A helical minibinder against Acinetobacter RecX

The surface covered by this binder was a long, largely helical stretch of the regulatory protein RecX from Acinetobacter. It ran from a polar end, across a patch of leucine and tyrosine and past a cluster of acidic side chains, to a hydrophobic site built around phenylalanines.

Target sequence: MYNTINNEHDARNQKLNEELYLKYSLQEIDSDILVKKYQYASKSMKKIIHTIFKERGFNRSEIDHILKLLK

Starting binder, 93 residues: EEEEEEEEEEDEEEKIEEELELILFKIRSAIAQIKNIEEQMKEIEEEMKDPDVSEQTKKFAQKFYDHLKGILERKQKRLKKLEKELEELLARQ

In silico complex, binder last:
Amino acid sequence: MYNTINNEHDARNQKLNEELYLKYSLQEIDSDILVKKYQYASKSMKKIIHTIFKERGFNRSEIDHILKLLK
Amino acid sequence: EEEEEEEEEEDEEEKIEEELELILFKIRSAIAQIKNIEEQMKEIEEEMKDPDVSEQTKKFAQKFYDHLKGILERKQKRLKKLEKELEELLARQ
């Protein structure tokens, strides 16, 4: 088991896989969960949640409106 | 012991509109999640065909692809559920 020890000197592919995994782990989180977390989130977590919704194609106004509805 | 139901009728209509906005937001978000996962899976498929990519990297990519496939199936089921919730909300109007 594991792959953290299995470092290849092909750093390009290892870095790409880690970045893609992180990016799509964040996309895994459903919107209703993100909205609930936002209400109790720190400033840094709120910025992350905004980034996630922007990556899903929402503009700032749409994001702010939805987060305000559920206060 | 009477209740003032007429004042609550405007509040209920406003709540239905908010529910509609929220469900449409959730549906749009779910569609975007599915699209992003499908694009990632397509990129991984191309990586696994690339002769310049090592066999160990391809084995890792295969495991990640299988993980994304499971996530994709869950998101597709969620989208169907959200679409049914939208139908139910619209039927209440």
């Amino acid at each position: 088991m594991y792959n953290t020890i299995n470092n290849e000197h092909d750093a390009r592919n290892q870095k790409l896989n880690e970045e893609l995994y992180l990016k799509y782990s964040l996309q895994e989180i459903d919107s209703d969960i993100l909205v609930k977390k936002y209400q109790y989130a720190s400033k840094s977590m709120k910025k992350i949640i905004h980034t996630i919704f922007k990556e899903r194609g929402f503009n700032r106004s749409e994001i702010d409106h939805i987060l305000k509805l559920l206060k | 012991e009477e209740e003032e139901e007429e004042e609550e009728e405007e509040d209920e209509e406003e709540k239905i509109e908010e529910e509609l906005e929220l469900i449409l937001f959730k549906i749009r978000s779910a569609i975007a999640q599915i699209k992003n996962i499908e694009e990632q899976m397509k990129e991984i498929e191309e990586e696994m065909k690339d002769p310049d990519v090592s066999e160990q990297t391809k084995k890792f990519a295969q495991k990640f692809y299988d993980h994304l496939k499971g996530i994709l199936e869950r998101k597709q089921k969620r989208l169907k559920k959200l679409e049914k919730e939208l139908e139910e909300l619209l039927a209440r109007q």

All structures and outcomes described here were computed, and none was measured in an experiment.

In the starting design, the binder's first helix set Phe25 against the target's Ser31, Phe53, Phe58 and Ile66, while nearby Arg28 paired with target Glu62. The second helix laid Phe64 and Leu68 on the patch formed by target Leu20, Tyr21 and Tyr24, and brought Arg74, Lys75 and Arg78 to the acidic cluster of Glu28, Asp30 and Asp32. Each variant was made from the best design at that point, called the parent, and compared with it.

T57S/Q62R was predicted to be tolerated, with no real change, and the parent was kept. On the second helix, Thr57 had rested against target Asn13, whereas the smaller serine found no lasting partner. Position 62 had none as either glutamine or arginine. The threonine's contact therefore seemed to matter little in this design.

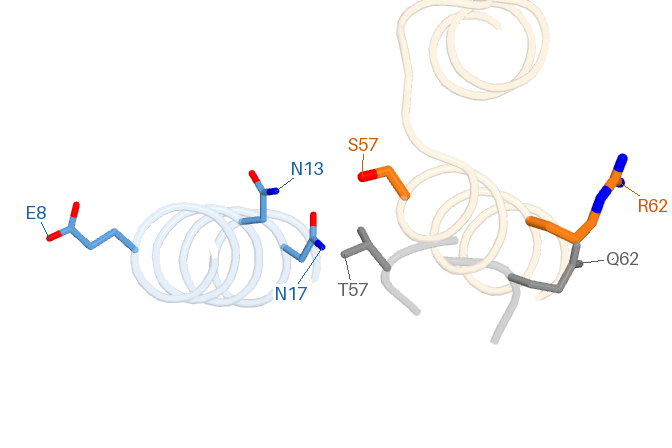
T57S/Q62R near target Glu8, Asn13 and Asn17, with old side chains in gray, new ones in orange and target residues in blue. The close-ups each come from a single predicted structure, whose polar contacts are dashed; the text goes by what most predictions agree on, which may be fewer bonds.

N36D/D52N was computed to be unfavorable. Asn36, on the first helix, had only grazed target Gln27 and Glu55, while aspartate lay against target Tyr24 and hydrogen bonded to it. Loop residue 52 had no stable contact in either form. Other contacts appeared too, including one from binder Glu47 to target Asn17, so the contacts did not explain the loss.

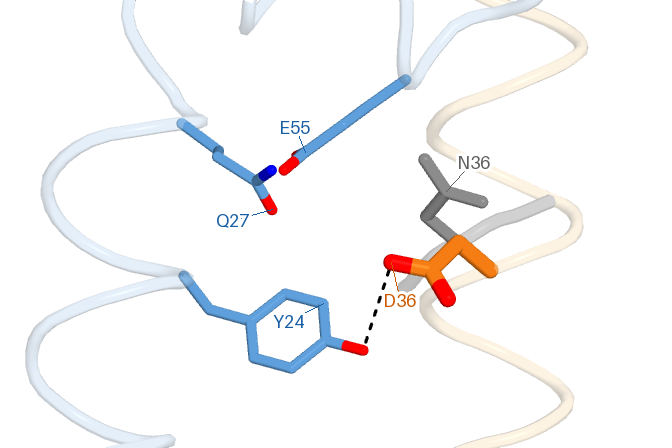
N36D beside target Tyr24, Gln27 and Glu55.

F64W/R78A was predicted to destabilize the complex. Phe64 had touched target Leu20 and Tyr21, but the larger tryptophan kept only Leu20. Alanine at 78 gave up the salt bridges to target Asp30 and Asp32, and the binder shifted on the target. Added bulk, lost charge or both could have been responsible.

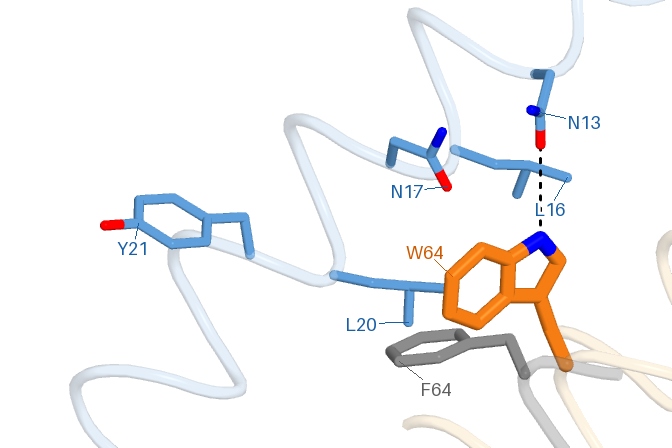
F64W with target Asn17, Leu20, Tyr21 and their neighbors.

R28A/F60N brought a large predicted loss. Binder Arg28 had formed a salt bridge with target Glu62, lain along Phe58 and hydrogen bonded to the backbone of Gly57, while binder Phe60 had covered target Asn17. The variant could not be placed reliably on the target. Alanine offered neither the reach nor the charge of arginine, a plausible cause, although removing the ring at 60 may also have contributed.

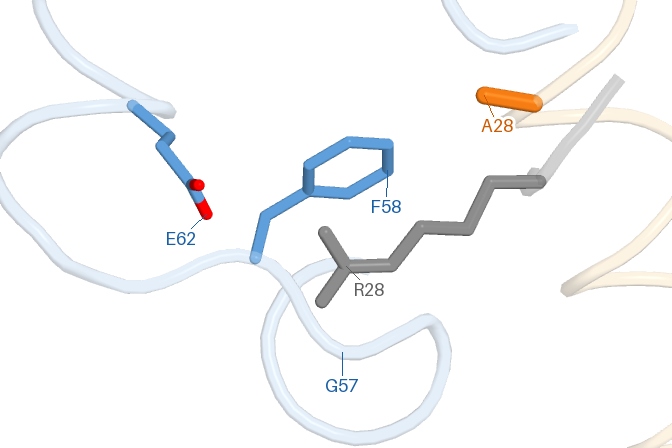
R28A and target Gly57, Phe58 and Glu62.

R78H was predicted to weaken binding. Histidine still touched target Asp30, but the salt bridges to Asp30 and Asp32 disappeared. A shorter, mostly neutral side chain was probably a poor match for these carboxylates, and a new hydrogen bond from binder Gln40 to target Tyr24 did not make up the difference.

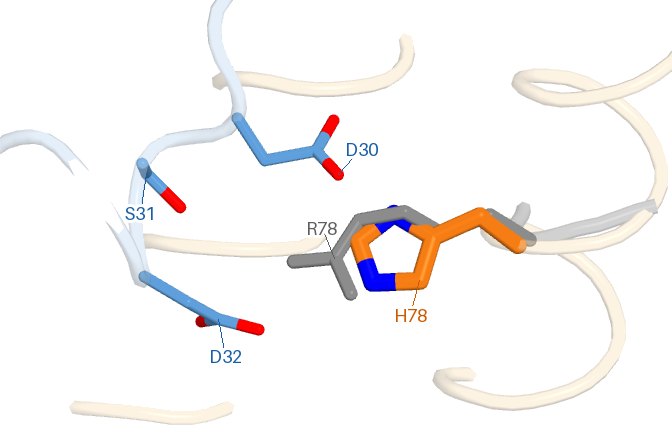
R78H next to target Asp30, Ser31 and Asp32.

L68M was predicted to stabilize the complex, and this variant became the parent. Both leucine and methionine at this second-helix position lay against target Tyr24, so no new partner accounted for the gain. The flexible, unbranched methionine, with its polarizable sulfur, may simply have fitted the aromatic ring better.

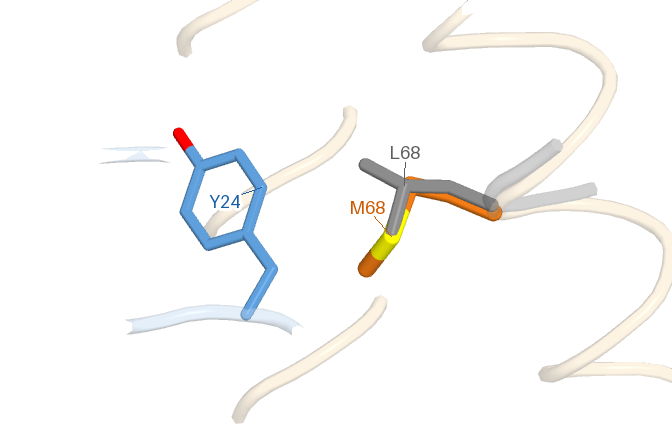
L68M against target Tyr24.

R78K was predicted to be damaging. Lysine preserved the charge and the salt bridge to target Asp32, but lost hold of Asp30. Binder Gln33 also lost its hydrogen bonds to target Asp30 and Arg56. Together with the histidine result, this suggested that the site needed arginine's broad guanidinium group, which could span both aspartates.

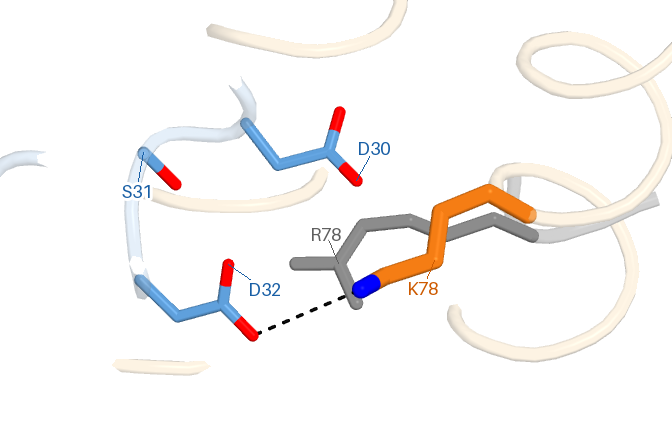
R78K facing target Asp30, Ser31 and Asp32.

L22Q/R28W was computed to be strongly unfavorable, and no dependable bound arrangement emerged. On the first helix, a polar amide replaced the leucine that had met target Leu70, and a rigid, neutral ring replaced the arginine that had paired with target Glu62. This was another severe loss involving Arg28, but again a second substitution prevented a clean assignment.

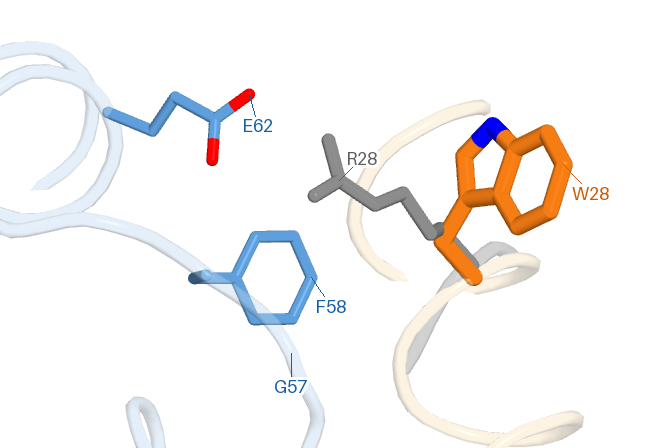
R28W, with the variant superimposed on the parent's pose, near target Gly57, Phe58 and Glu62.

F64L/I71L gave a predicted gain, and both substitutions were carried forward. In the parent, Phe64 had contacted target Tyr21 and Tyr24, and leucine added Leu20. Ile71 had touched only target Glu28, while leucine there also reached Tyr24 and Gln27. On the first helix, Gln40 and Glu43 picked up target Leu20, though Gln33 and Asn36 lost hydrogen bonds. The leucines perhaps let both helices settle more closely on the patch, but neither was tested alone.

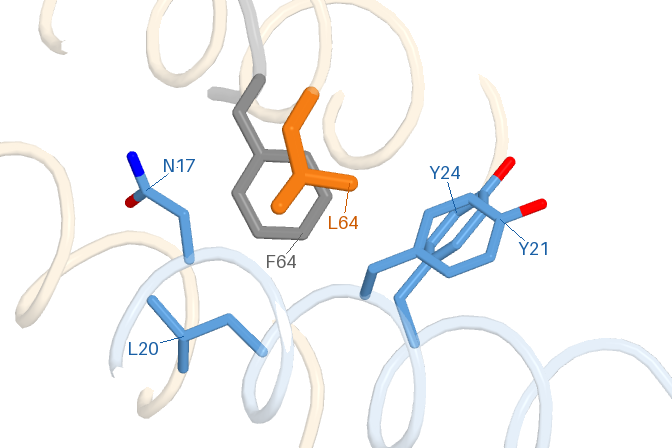
F64L among target Asn17, Leu20, Tyr21 and Tyr24.

E21D/N36Q was predicted to weaken binding sharply. The shorter Asp21 kept a hydrogen bond to target His65 but lost glutamate's packing against His65 and Leu69. The longer Gln36 still bonded to the backbone of target Glu55 but no longer lay against Gln27, and binder Ile37 lost that partner as well. Contacts with distant target His9 and Asn17 also vanished. Since both substitutions preserved the functional group, side-chain length apparently mattered at one or both positions.

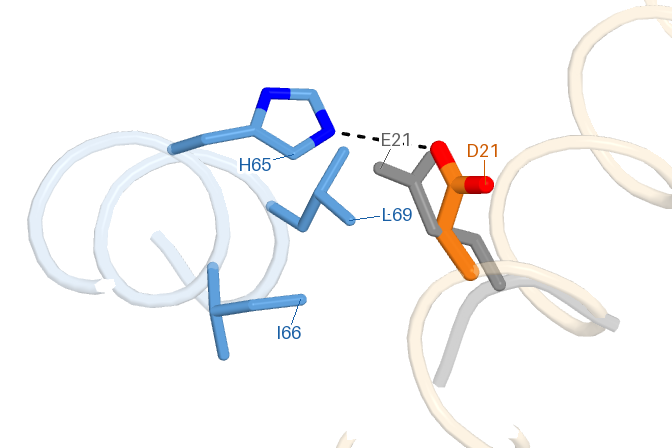
E21D alongside target His65, Ile66 and Leu69.

For I44F, the prediction was a loss. Ile44, on the first helix, had sat against target Leu20, whereas phenylalanine met the polar Asn17 instead. Neighboring binder residues Glu43 and Glu47 came away from target Leu20 and Asn13, respectively. Despite new contacts around target Tyr24, the ring was probably too bulky to take isoleucine's place.

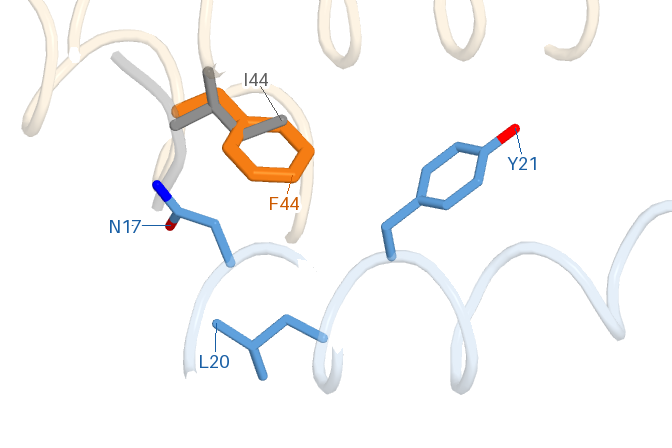
I44F near target Asn17, Leu20 and Tyr21.

D50T/H67F was predicted to destabilize the complex. Asp50, in the binder's loop, had touched target His9 and hydrogen bonded to it, and threonine did neither. Position 67 stayed against target Tyr24 with either ring, while binder Gln40, Glu43 and Ile44 all lost target Leu20. A loosened loop was one possible explanation, though this variant did not separate the substitutions.

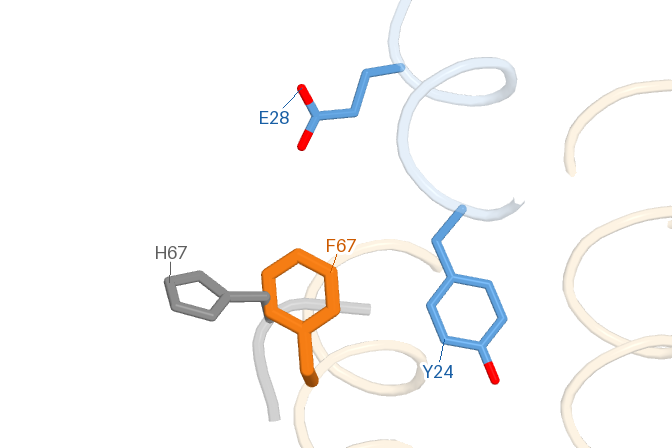
H67F with target Tyr24 and Glu28.

A61L was computed to be unfavorable. Ala61, on the second helix, had just brushed target Asn17, and leucine made no persistent target contact despite its size. Binder Glu43 gained a salt bridge to target Lys23, but first-helix contacts with target Leu20 and Asn13 were lost. The extra bulk may have acted indirectly, by changing how the helices sat together.

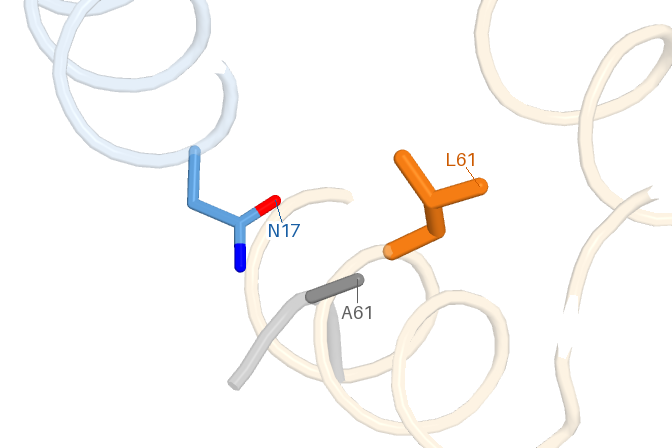
A61L beside target Asn17.

R28K/S29Y was predicted to be severely damaging, leaving the binder's position on the target uncertain. Ser29 had hydrogen bonded to target Arg56 and nestled against Phe58, where a tyrosine might not have had room. Lysine at 28 retained the charge but lacked arginine's flat, hydrogen-bonding head group. Either change could have disrupted this part of the interface.

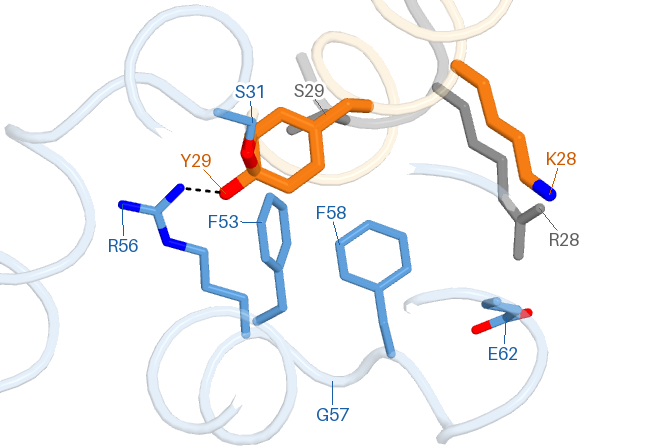
R28K/S29Y amid target Ser31, Phe53, Arg56, Gly57, Phe58 and Glu62.

E2I/Q40L was predicted to be advantageous and became the new parent. Position 2 had no regular contact with the target before or after. Gln40 had lain against target Leu20 and Lys23, and leucine lay against Lys23 and Tyr24, where the lysine's carbon chain and the aromatic ring offered suitable nonpolar surfaces. The gain came even though binder Glu21 lost its packing and Asn36 its bond to target Glu55. Its location made Q40L the likelier contributor, but it was not isolated.

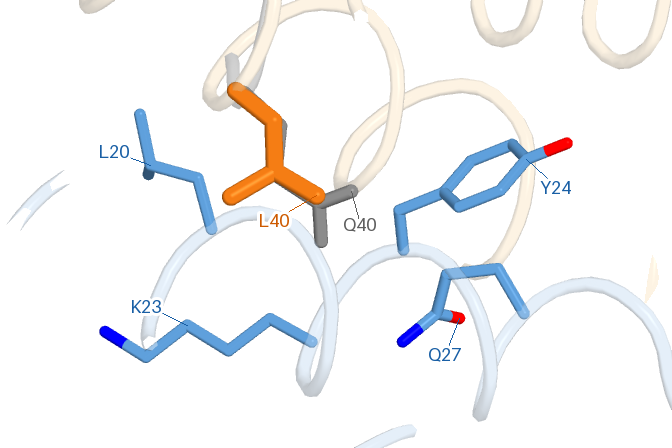
Q40L among target Leu20, Lys23, Tyr24 and Gln27.

E47M/H67F was computed to be neutral and was not carried forward. Glu47 had touched target Asn13 and hydrogen bonded to Asn17, and methionine exchanged that bond for broader packing across Asn13, Leu16 and Asn17. Phe67 again kept the contact with target Tyr24. This hinted that D50T had caused the earlier loss, although the present substitutions could also have offset each other.

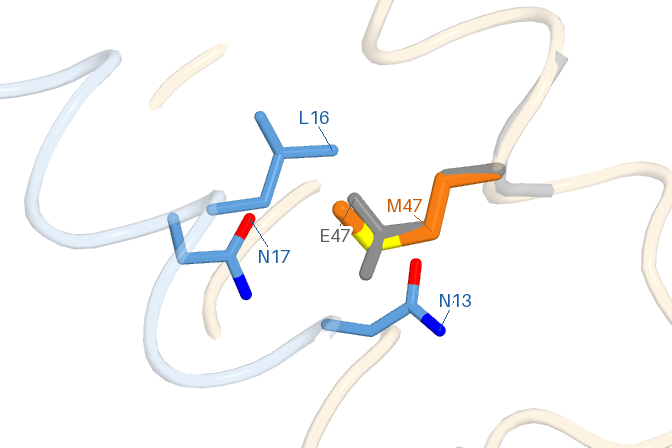
E47M next to target Asn13, Leu16 and Asn17.

L64Q was predicted to weaken binding. Leucine had fitted against target Leu20, Tyr21 and Tyr24, whereas glutamine only skimmed Asn17 and Tyr21. Binder Glu47 and Val53 lost contacts as well. Because the side chains were of similar size, the result pointed to a need for nonpolar character at 64.

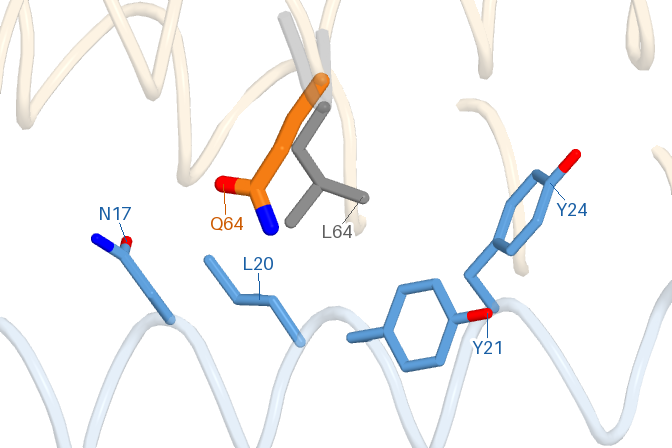
L64Q with target Asn17, Leu20, Tyr21 and Tyr24.

E3L/K26L was predicted to be tolerated, without a gain, so the parent stayed. Position 3 engaged no target residue consistently in either form. Lys26 had touched target Asp32 without forming a salt bridge, and leucine kept that contact and added Ser31. The charge at 26 thus appeared dispensable, and a few new contacts nearby brought no net benefit.

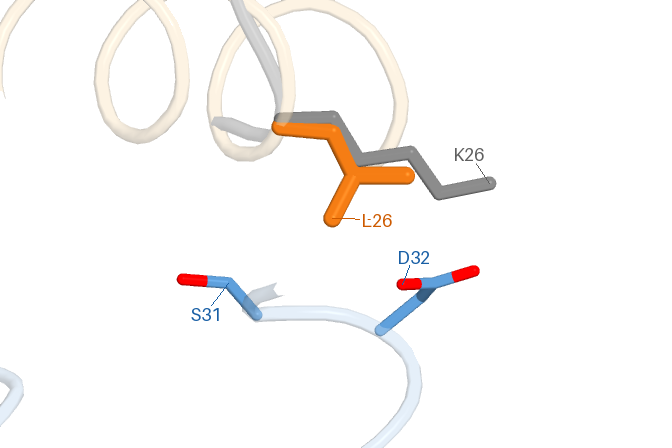
K26L beside target Ser31 and Asp32.

The best design overall carried E2I/Q40L/F64L/L68M/I71L. It was predicted to form a much more favorable complex than the starting design, and its interface was modelled with confidence.

Final sequence: EIEEEEEEEEDEEEKIEEELELILFKIRSAIAQIKNIEELMKEIEEEMKDPDVSEQTKKFAQKLYDHMKGLLERKQKRLKKLEKELEELLARQ

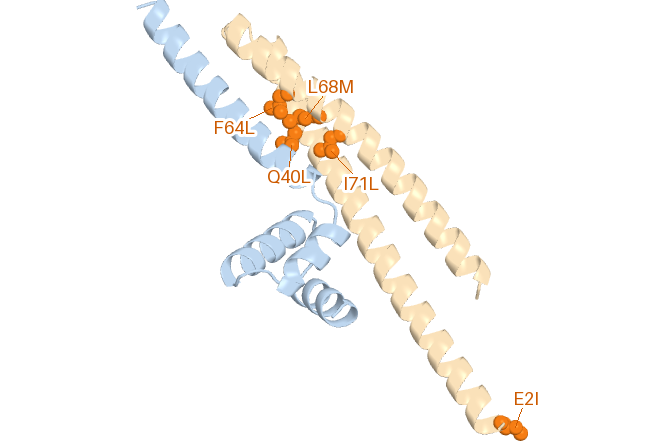
The whole final complex, with the target in pale blue, the binder in pale orange and side chains that differ from the start as orange spheres.

Taken together, the predictions favored medium-sized, nonpolar side chains over the target's Leu20, Tyr21 and Tyr24: leucine at binder positions 40, 64 and 71, methionine at 68 and isoleucine at 44. Every gain involved a residue that contacted target Tyr24, with single substitutions supporting the choices at 44, 64 and 68. At target Asp30 and Asp32, they favored arginine at 78 over both lysine and histidine. Around target Phe58, they favored keeping binder Arg28 and the small Ser29, although these were only changed in pairs of substitutions, and the adjoining Phe25 was never varied. Binder Glu21, Leu22, Asn36, Asp50 and Phe60 also looked worth keeping, on similarly paired evidence.

The predictions disfavored added bulk at 44 and 61, a polar residue at 64, and every variant that removed Arg28. They also argued against assuming that a chemically similar substitution was harmless, or that an extra contact meant a better complex. What this surface appeared to want was a close nonpolar fit around its tyrosines, with charged side chains of the right length and shape at its acidic sites.